Biochemist: The target is an HPt domain-containing protein from Cytophagales, and the binder is a nanobody.

Target sequence: MYQLISPQTIIQYFGDDDKEMLQEMVQIILDTNLNDLKHLHPHYEEKDFSSIKKKCHKAKPSMSYVGAVETRKLLEKIESDLENSRPTYEVLLEHIHIIDKELKHFLDNL

Starting nanobody: QVQLVESGGGLVQPGGSLRLSCAASGFSFRIYGMNWVRQPPGKGLEWVSGISVFGDFTTYADSVEGRFTIIRDNDKKMVYLQMTSLKTEDTAVYYCARENSFFFSEDLDDLSVEGQGTQVTVSS

Structure prediction before any mutation:
């Protein structure tokens, strides 16, 4: 059962006839967007809000393509008030952990 | 191996139009964001425009917004930059660049520039 991602949305965007392409797509999201978002705490410590904004912005299309609508809303919220976004980031981290597991489960069931 | 081949540049008067093309090969084109970057004479690279994998999200540098349009054709593995209302400050070598992730990027550090580029010269 998927809480945050939508396999239907993934298939609607990418189709289901090229499993290797789906695997590559999911792996890119895992290795880039999710990895980046897991590691924003040092940027908050240094008040490097430019880096935080860039990484959140880059992840928004990926969240849309996997159907993670609520997670995309968290990214938008962080971008709208970077200096006060630390509590929202902690919620985003919980989402990222769940999405990581759900995408891996999606790959296992291809 | 990744190959990006730019074309369509030329000499044009201010106010003119050009359409740049980028032919892509050697990678799964439809799952990478694509971008245009440019290098003005004597300056470093600057980002111009980006497009997501399905073409449903596009972005532009402030200096070109409203004048340039980025388009992609996933079936033909092509990226285009339609340029209108060209200015002398648009003079540069233009490159297409693959995003290292799933969608477009405004950050030069995330882009791979592989081709020779195509020269655009805007002059009276």
């Amino acid at each position: 059962m998927y809480q945050l991602i939508s396999p239907q949305t993934i298939i609607q965007y990418f189709g289901d006839d090229d499993k290797e392409m789906l695997q590559e797509m999911v792996q890119i999201i895992l290795d880039t967007n999710l990895n980046d978002l897991k590691h924003l705490h040092p940027h908050y410590e240094e008040k490097d809000f430019s880096s935080i904004k860039k990484k959140c912005h880059k992840a928004k299309p990926s969240m849309s393509y996997v159907g993670a609508v609520e997670t995309r809303k968290l990214l938008e919220k962080i971008e709208s008030d970077l200096e006060n976004s630390r509590p929202t980031y902690e919620v985003l981290l919980e989402h990222i952990h769940i999405i990581d597991k759900e995408l891996k489960h999606f790959l296992d069931n291809l | 191996q990744v190959q990006l081949v730019e074309s369509g540049g030329g000499l044009v008067q201010p106010g003119g139009s050009l359409r740049l093309s980028c032919a892509a090969s050697g990678f799964s084109f439809r799952i990478y964001g694509m971008n245009w970057v440019r290098q003005p004479p004597g300056k470093g690279l600057e980002w111009v425009s980006g497009i997501s994998v399905f073409g449903d999200f596009t972005t532009y540098a402030d200096s070109v917004e409203g004048r340039f349009t980025i388009i992609r054709d996933n079936d033909k593995k092509m990226v285009y930059l339609q340029m209108t209302s060209l200015k002398t400050e648009d003079t540069a070598v233009y490159y297409c660049a693959r995003e290292n992730s799933f969608f477009f990027s405004e950050d030069l550090d995330d882009l791979s520039v592989e081709g020779q580029g195509t020269q655009v010269t805007v002059s009276s």

Numbering sequentially along each chain, rather than by an antibody scheme, how does this design sit?

Structural biologist: The structures and outcomes here are all computed predictions, plausible but untested by experiment. The nanobody lies against a mostly helical surface. Its first binding loop, CDR1, meets target M21, E24 and I28, while CDR2 gathers around target Y65. In CDR3, F102 rests among target M25, I29, S62 and Y65, and D110 forms a salt bridge with target K58.

Biochemist: What does D56V do in CDR2?

Structural biologist: D56 lies against target Y65 and hydrogen-bonds to it. The mutation underperforms in silico, so the start remains the running best. Valine cannot make that bond, but the variant has no reliable modelled pose, leaving the cause uncertain.

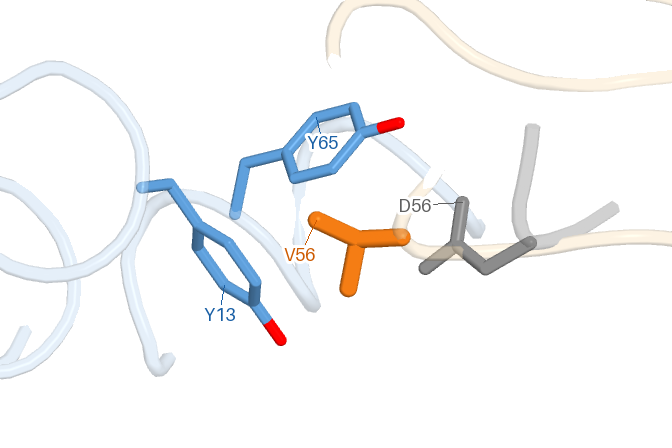
D56V beside target Y13 and Y65, with the old side chain gray, the new one orange and target residues blue. Each close-up shows one of several predicted models, with close polar atoms joined by dashes; the discussion ignores those that don't recur across predictions.

Biochemist: And F104V, in CDR3?

Structural biologist: F104 only grazes target H57. Predicted binding is about the same, so the mutation is not kept. Valine finds no lasting contact, suggesting that the ring contributes little.

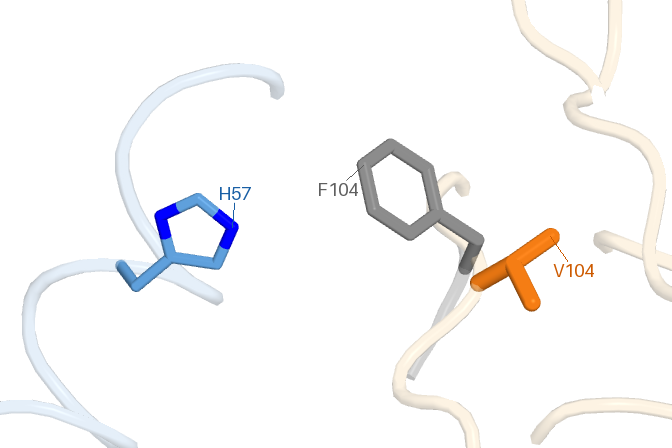
F104V with target H57.

Biochemist: What about F54L?

Structural biologist: F54 sits against an aromatic cluster, target Y13, F14 and Y65. Leucine performs comparably in silico and is not adopted. It keeps target Y13 and Y65 while binder V53 picks up F14, which may compensate for the smaller side chain.

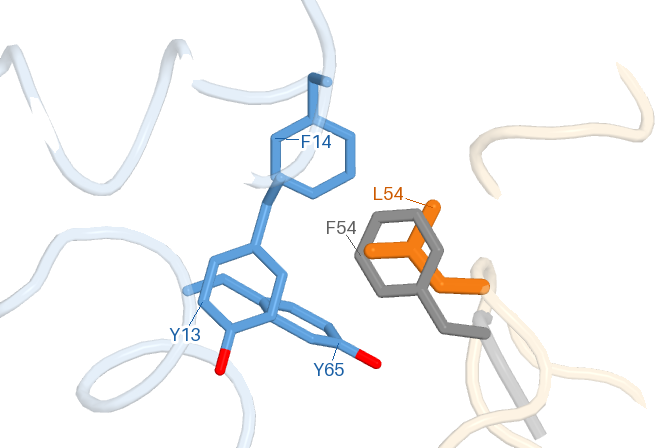
F54L among target Y13, F14 and Y65.

Biochemist: How does N100S fare?

Structural biologist: N100, in CDR3, brushes target T32. This step leaves predicted binding essentially unchanged, and asparagine stays. Serine makes no consistent contact, but there seems little to lose.

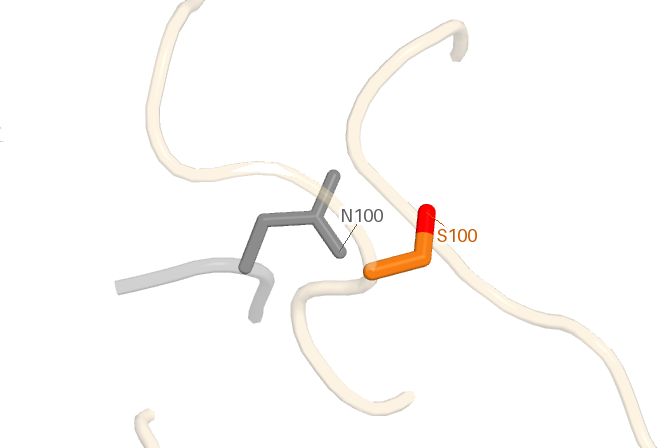
N100S, with no target residue near enough to draw.

Biochemist: What happens with S28Y in CDR1?

Structural biologist: S28 hydrogen-bonds to target E24. Tyrosine outperforms it in silico, giving a new running best. It hydrogen-bonds to target E20 and lies along E20, M21 and E24. Binder I31 also gains target M25, and binder F102 gains I28. The broader packing probably outweighs the loss of hydrogen bonds from binder S52 and D56 to target Y65.

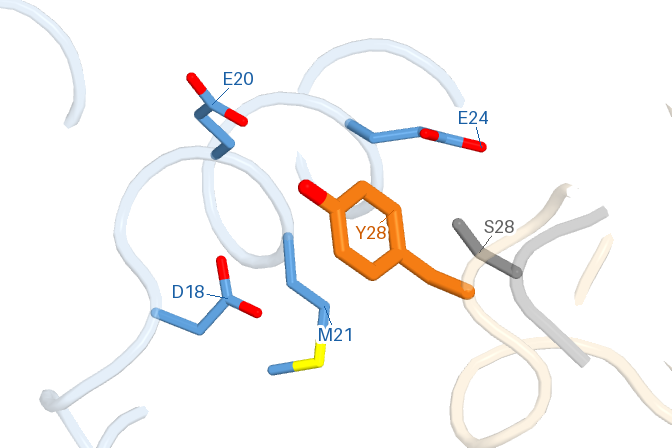
S28Y with target D18, E20, M21 and E24.

Biochemist: With Y28 in place, what does S105H do?

Structural biologist: S105, in CDR3, just reaches target K58. The variant is level with the running best in silico and is set aside. Histidine leans on that lysine and hydrogen-bonds to it, so an added contact need not bring a gain.

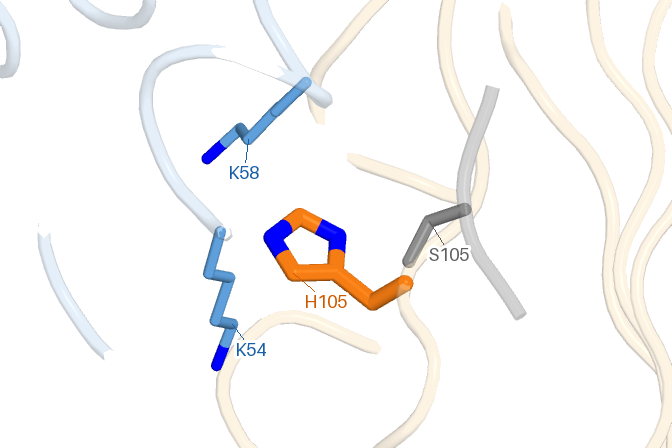
S105H near target K54 and K58.

Biochemist: And I31V+Y32I together?

Structural biologist: In CDR1, I31 nestles among target F14, M21, E24, M25 and I28, while Y32 hydrogen-bonds to target E24 and covers I28. Predicted binding is weaker, and the pair is dropped. Valine loses target E24 and M25, and isoleucine only skims I28. Binder R30 also loses its bond to the target F14 backbone. A new salt bridge from binder E99 to target K58 apparently cannot compensate, though neither mutation can be blamed alone.

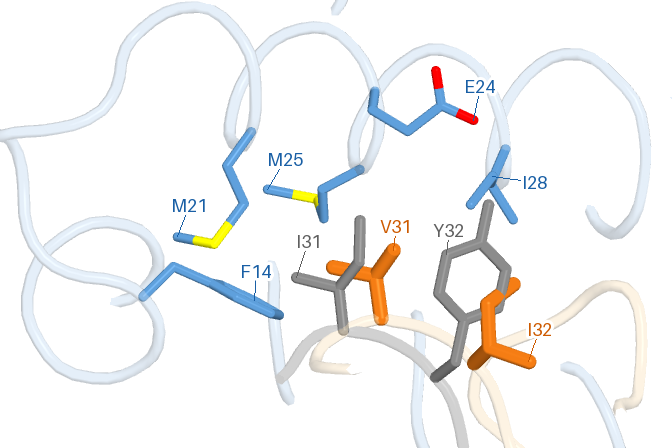
I31V+Y32I with target F14, M21, E24, M25 and I28.

Biochemist: What about F54Y?

Structural biologist: F54 still contacts target Y13, F14 and Y65. Tyrosine underperforms in silico, so phenylalanine stays. The new residue gains a backbone hydrogen bond to target Y65 but loses F14. Its hydroxyl may suit this largely nonpolar cluster poorly.

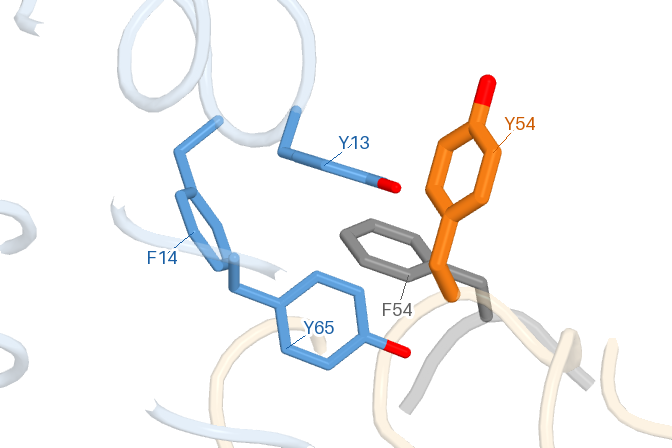
F54Y among target Y13, F14 and Y65.

Biochemist: How does R30H compare?

Structural biologist: R30, in CDR1, hydrogen-bonds to the backbone of target F14 and rests on M21. The mutation weakens predicted binding and is discarded. Histidine only brushes both residues, probably because it lacks arginine's reach.

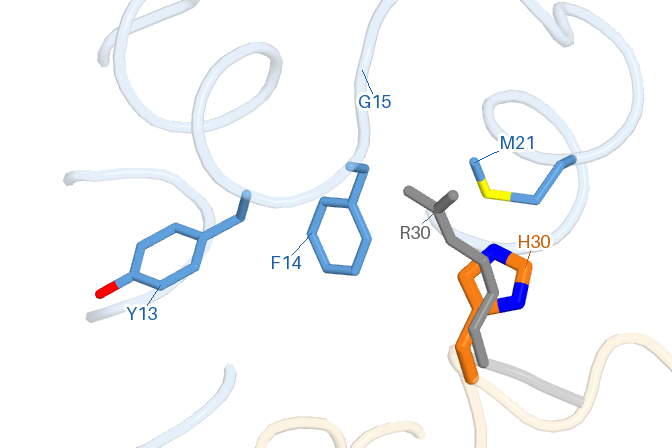
R30H beside target Y13, F14, G15 and M21.

Biochemist: What comes of I31L+F54G?

Structural biologist: I31 occupies the patch around target M21 and M25, and F54 the aromatic cluster. This step underperforms in silico, leaving the running best in place. Leucine keeps isoleucine's partners, whereas glycine scarcely reaches target Y65, and binder Y28 loses its packing against E24. Removing the ring is the likelier cause, but neither mutation is tested alone.

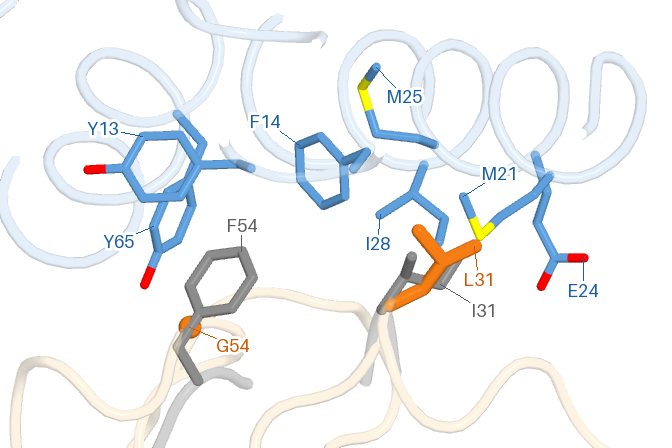
I31L+F54G with target Y13, F14, M21, E24, M25, I28 and Y65.

Biochemist: And F103G+F104A in CDR3?

Structural biologist: In the running best, F103 only grazes target P61, and F104 has no stable partner. Predicted binding is far stronger, and both mutations are carried forward. Glycine makes no steady contact, but A104 settles against target P61 and hydrogen-bonds through its backbone to target H57. Binder N100 gains a hydrogen bond to target K58. Shedding two bulky, underused rings may let the loop fit better, though the credit belongs to the pair.

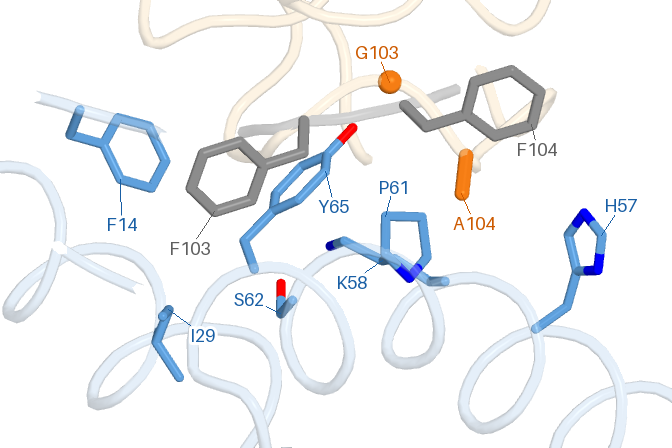
F103G+F104A with target residues including H57, K58, P61 and S62.

Biochemist: Further along that loop, what does D107Y do?

Structural biologist: D107 has no regular contact with the target. The variant underperforms in silico and is not kept. Tyrosine lies against target K54, and binder D109 and D110 gain salt bridges to that lysine. These contacts do not explain the result.

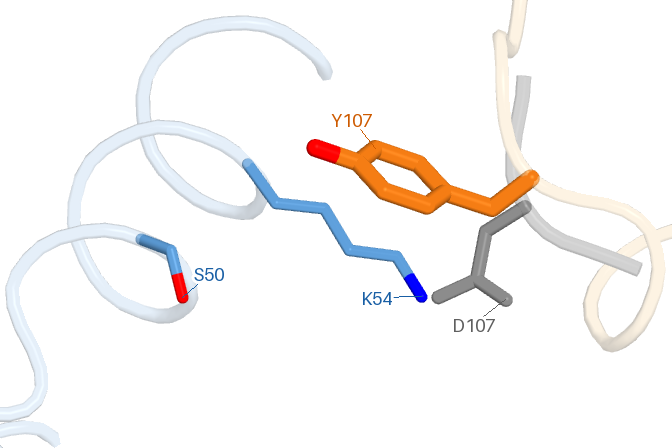
D107Y near target S50 and K54.

Biochemist: How does F54Y behave in this background?

Structural biologist: F54 has the same partners, target Y13, F14 and Y65. Predicted binding is again weaker, so F54 remains. Tyrosine now hydrogen-bonds to the backbone of target Y13 but once more loses F14. Since leucine is tolerated despite also losing that contact, the added polarity or length is the likelier problem.

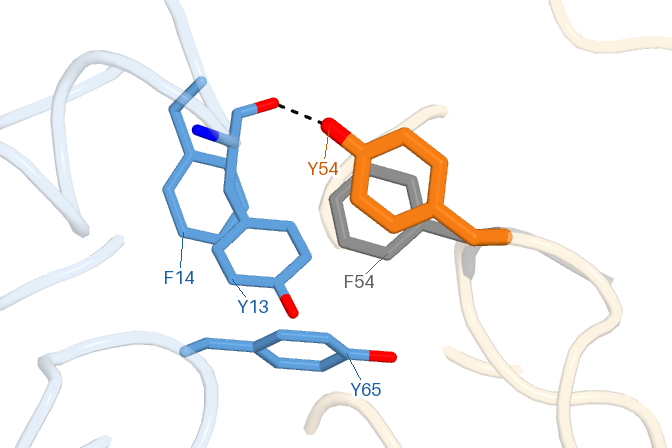
F54Y with target Y13, F14 and Y65.

Biochemist: What about F57D in CDR2?

Structural biologist: F57 touches target P61 and R72 in the starting design, but has no persistent partner in the running best. The mutation makes little difference in silico and is left out. Aspartate finds no partner either, which may explain the tolerance.

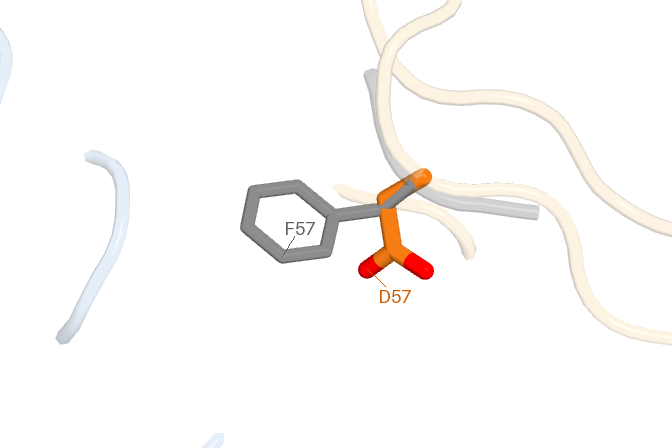
F57D, with no target residue close enough to show.

Biochemist: And F102L?

Structural biologist: F102 sits among target M25, I28, I29, S62 and Y65. Leucine outperforms it in silico and joins the running best. It trades target S62 for F14 and keeps the rest, while binder S52 gains target P61 and binder F57 gains K60. A smaller, branched hydrophobe probably fits this nonpolar patch more comfortably.

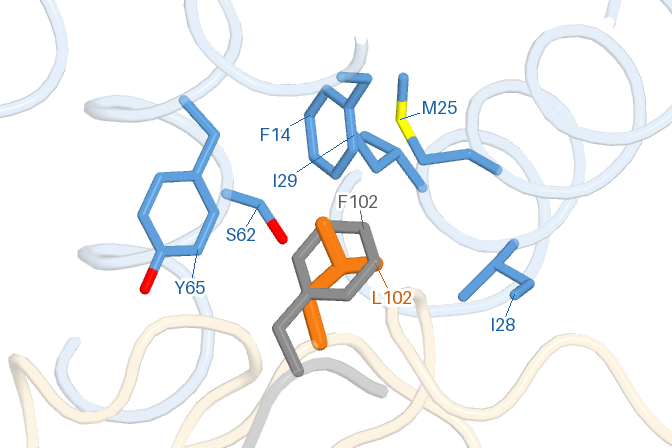
F102L among target F14, M25, I28, I29, S62 and Y65.

Biochemist: What happens with S52N in CDR2?

Structural biologist: S52 now touches target P61 and hydrogen-bonds to Y65. With asparagine, predicted binding is weaker, so serine stays. The hydrogen bond survives, but the P61 contact goes, binder D56 loses target Y65, and binder F57 loses K60. The larger side chain may push its neighbours away from the target.

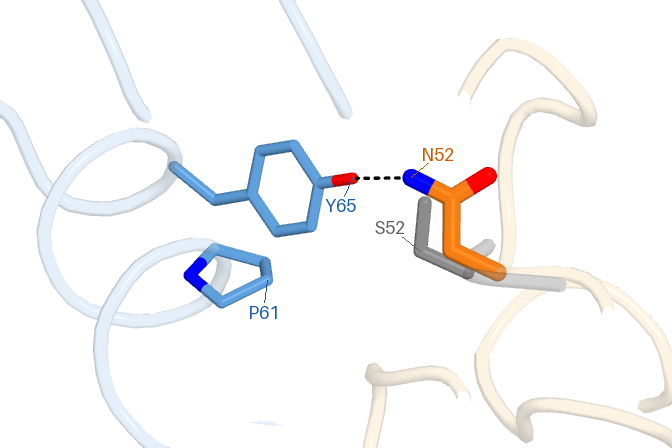
S52N beside target P61 and Y65.

Biochemist: How does A104P fare?

Structural biologist: In the running best, A104 now only skims target H57 and P61. Proline performs about equally in silico and is not adopted. It lightly touches target K58 and P61, while binder S52 loses P61 and binder F57 loses K60. The position seems permissive.

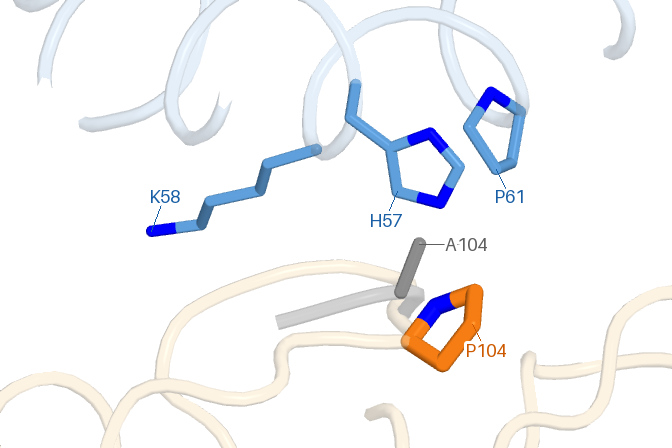
A104P near target H57, K58 and P61.

Biochemist: Which design is best overall?

Structural biologist: The one carrying S28Y+F102L+F103G+F104A. Its predicted binding is far stronger than the start's, and its interface is modelled with confidence.

Final sequence: QVQLVESGGGLVQPGGSLRLSCAASGFYFRIYGMNWVRQPPGKGLEWVSGISVFGDFTTYADSVEGRFTIIRDNDKKMVYLQMTSLKTEDTAVYYCARENSLGASEDLDDLSVEGQGTQVTVSS

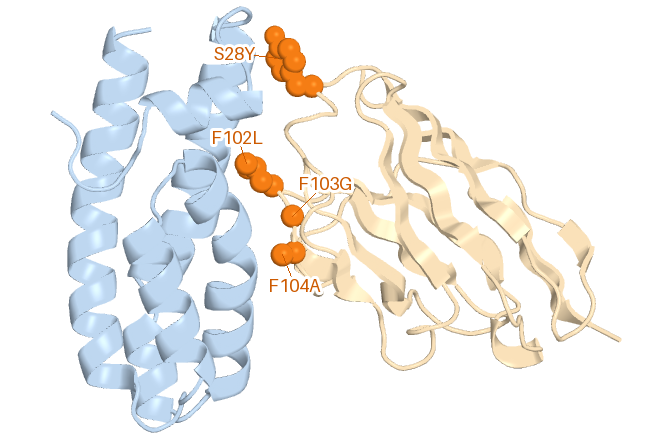
The final complex, with the target pale blue, the binder pale orange and side chains that differ from the start as orange spheres.

Biochemist: So what does this target want from a binder?

Structural biologist: The predictions favor well-fitted hydrophobic side chains at the centre: binder I31 and L102 against target F14, M25 and I28, and phenylalanine or leucine at binder position 54 against the aromatic cluster. In CDR1, they favor side chains that both pack and hydrogen-bond. Y28 covers target D18, E20, M21 and E24, bonding to D18 in the final model, R30 reaches the target F14 backbone, and Y32 bonds to target E24. A small S52 and a polar D56 hold target Y65, while binder N100 and D110 engage target K58. At binder positions 103 and 104, glycine with alanine is much preferred to two phenylalanines.

The predictions argue against tyrosine at binder position 54 or 107, histidine at 30, asparagine at 52 and valine at 56, and against the pairs I31V+Y32I and I31L+F54G. Extra contacts with the target's lysines are not enough on their own, and the fit of the central side chains appears to matter more.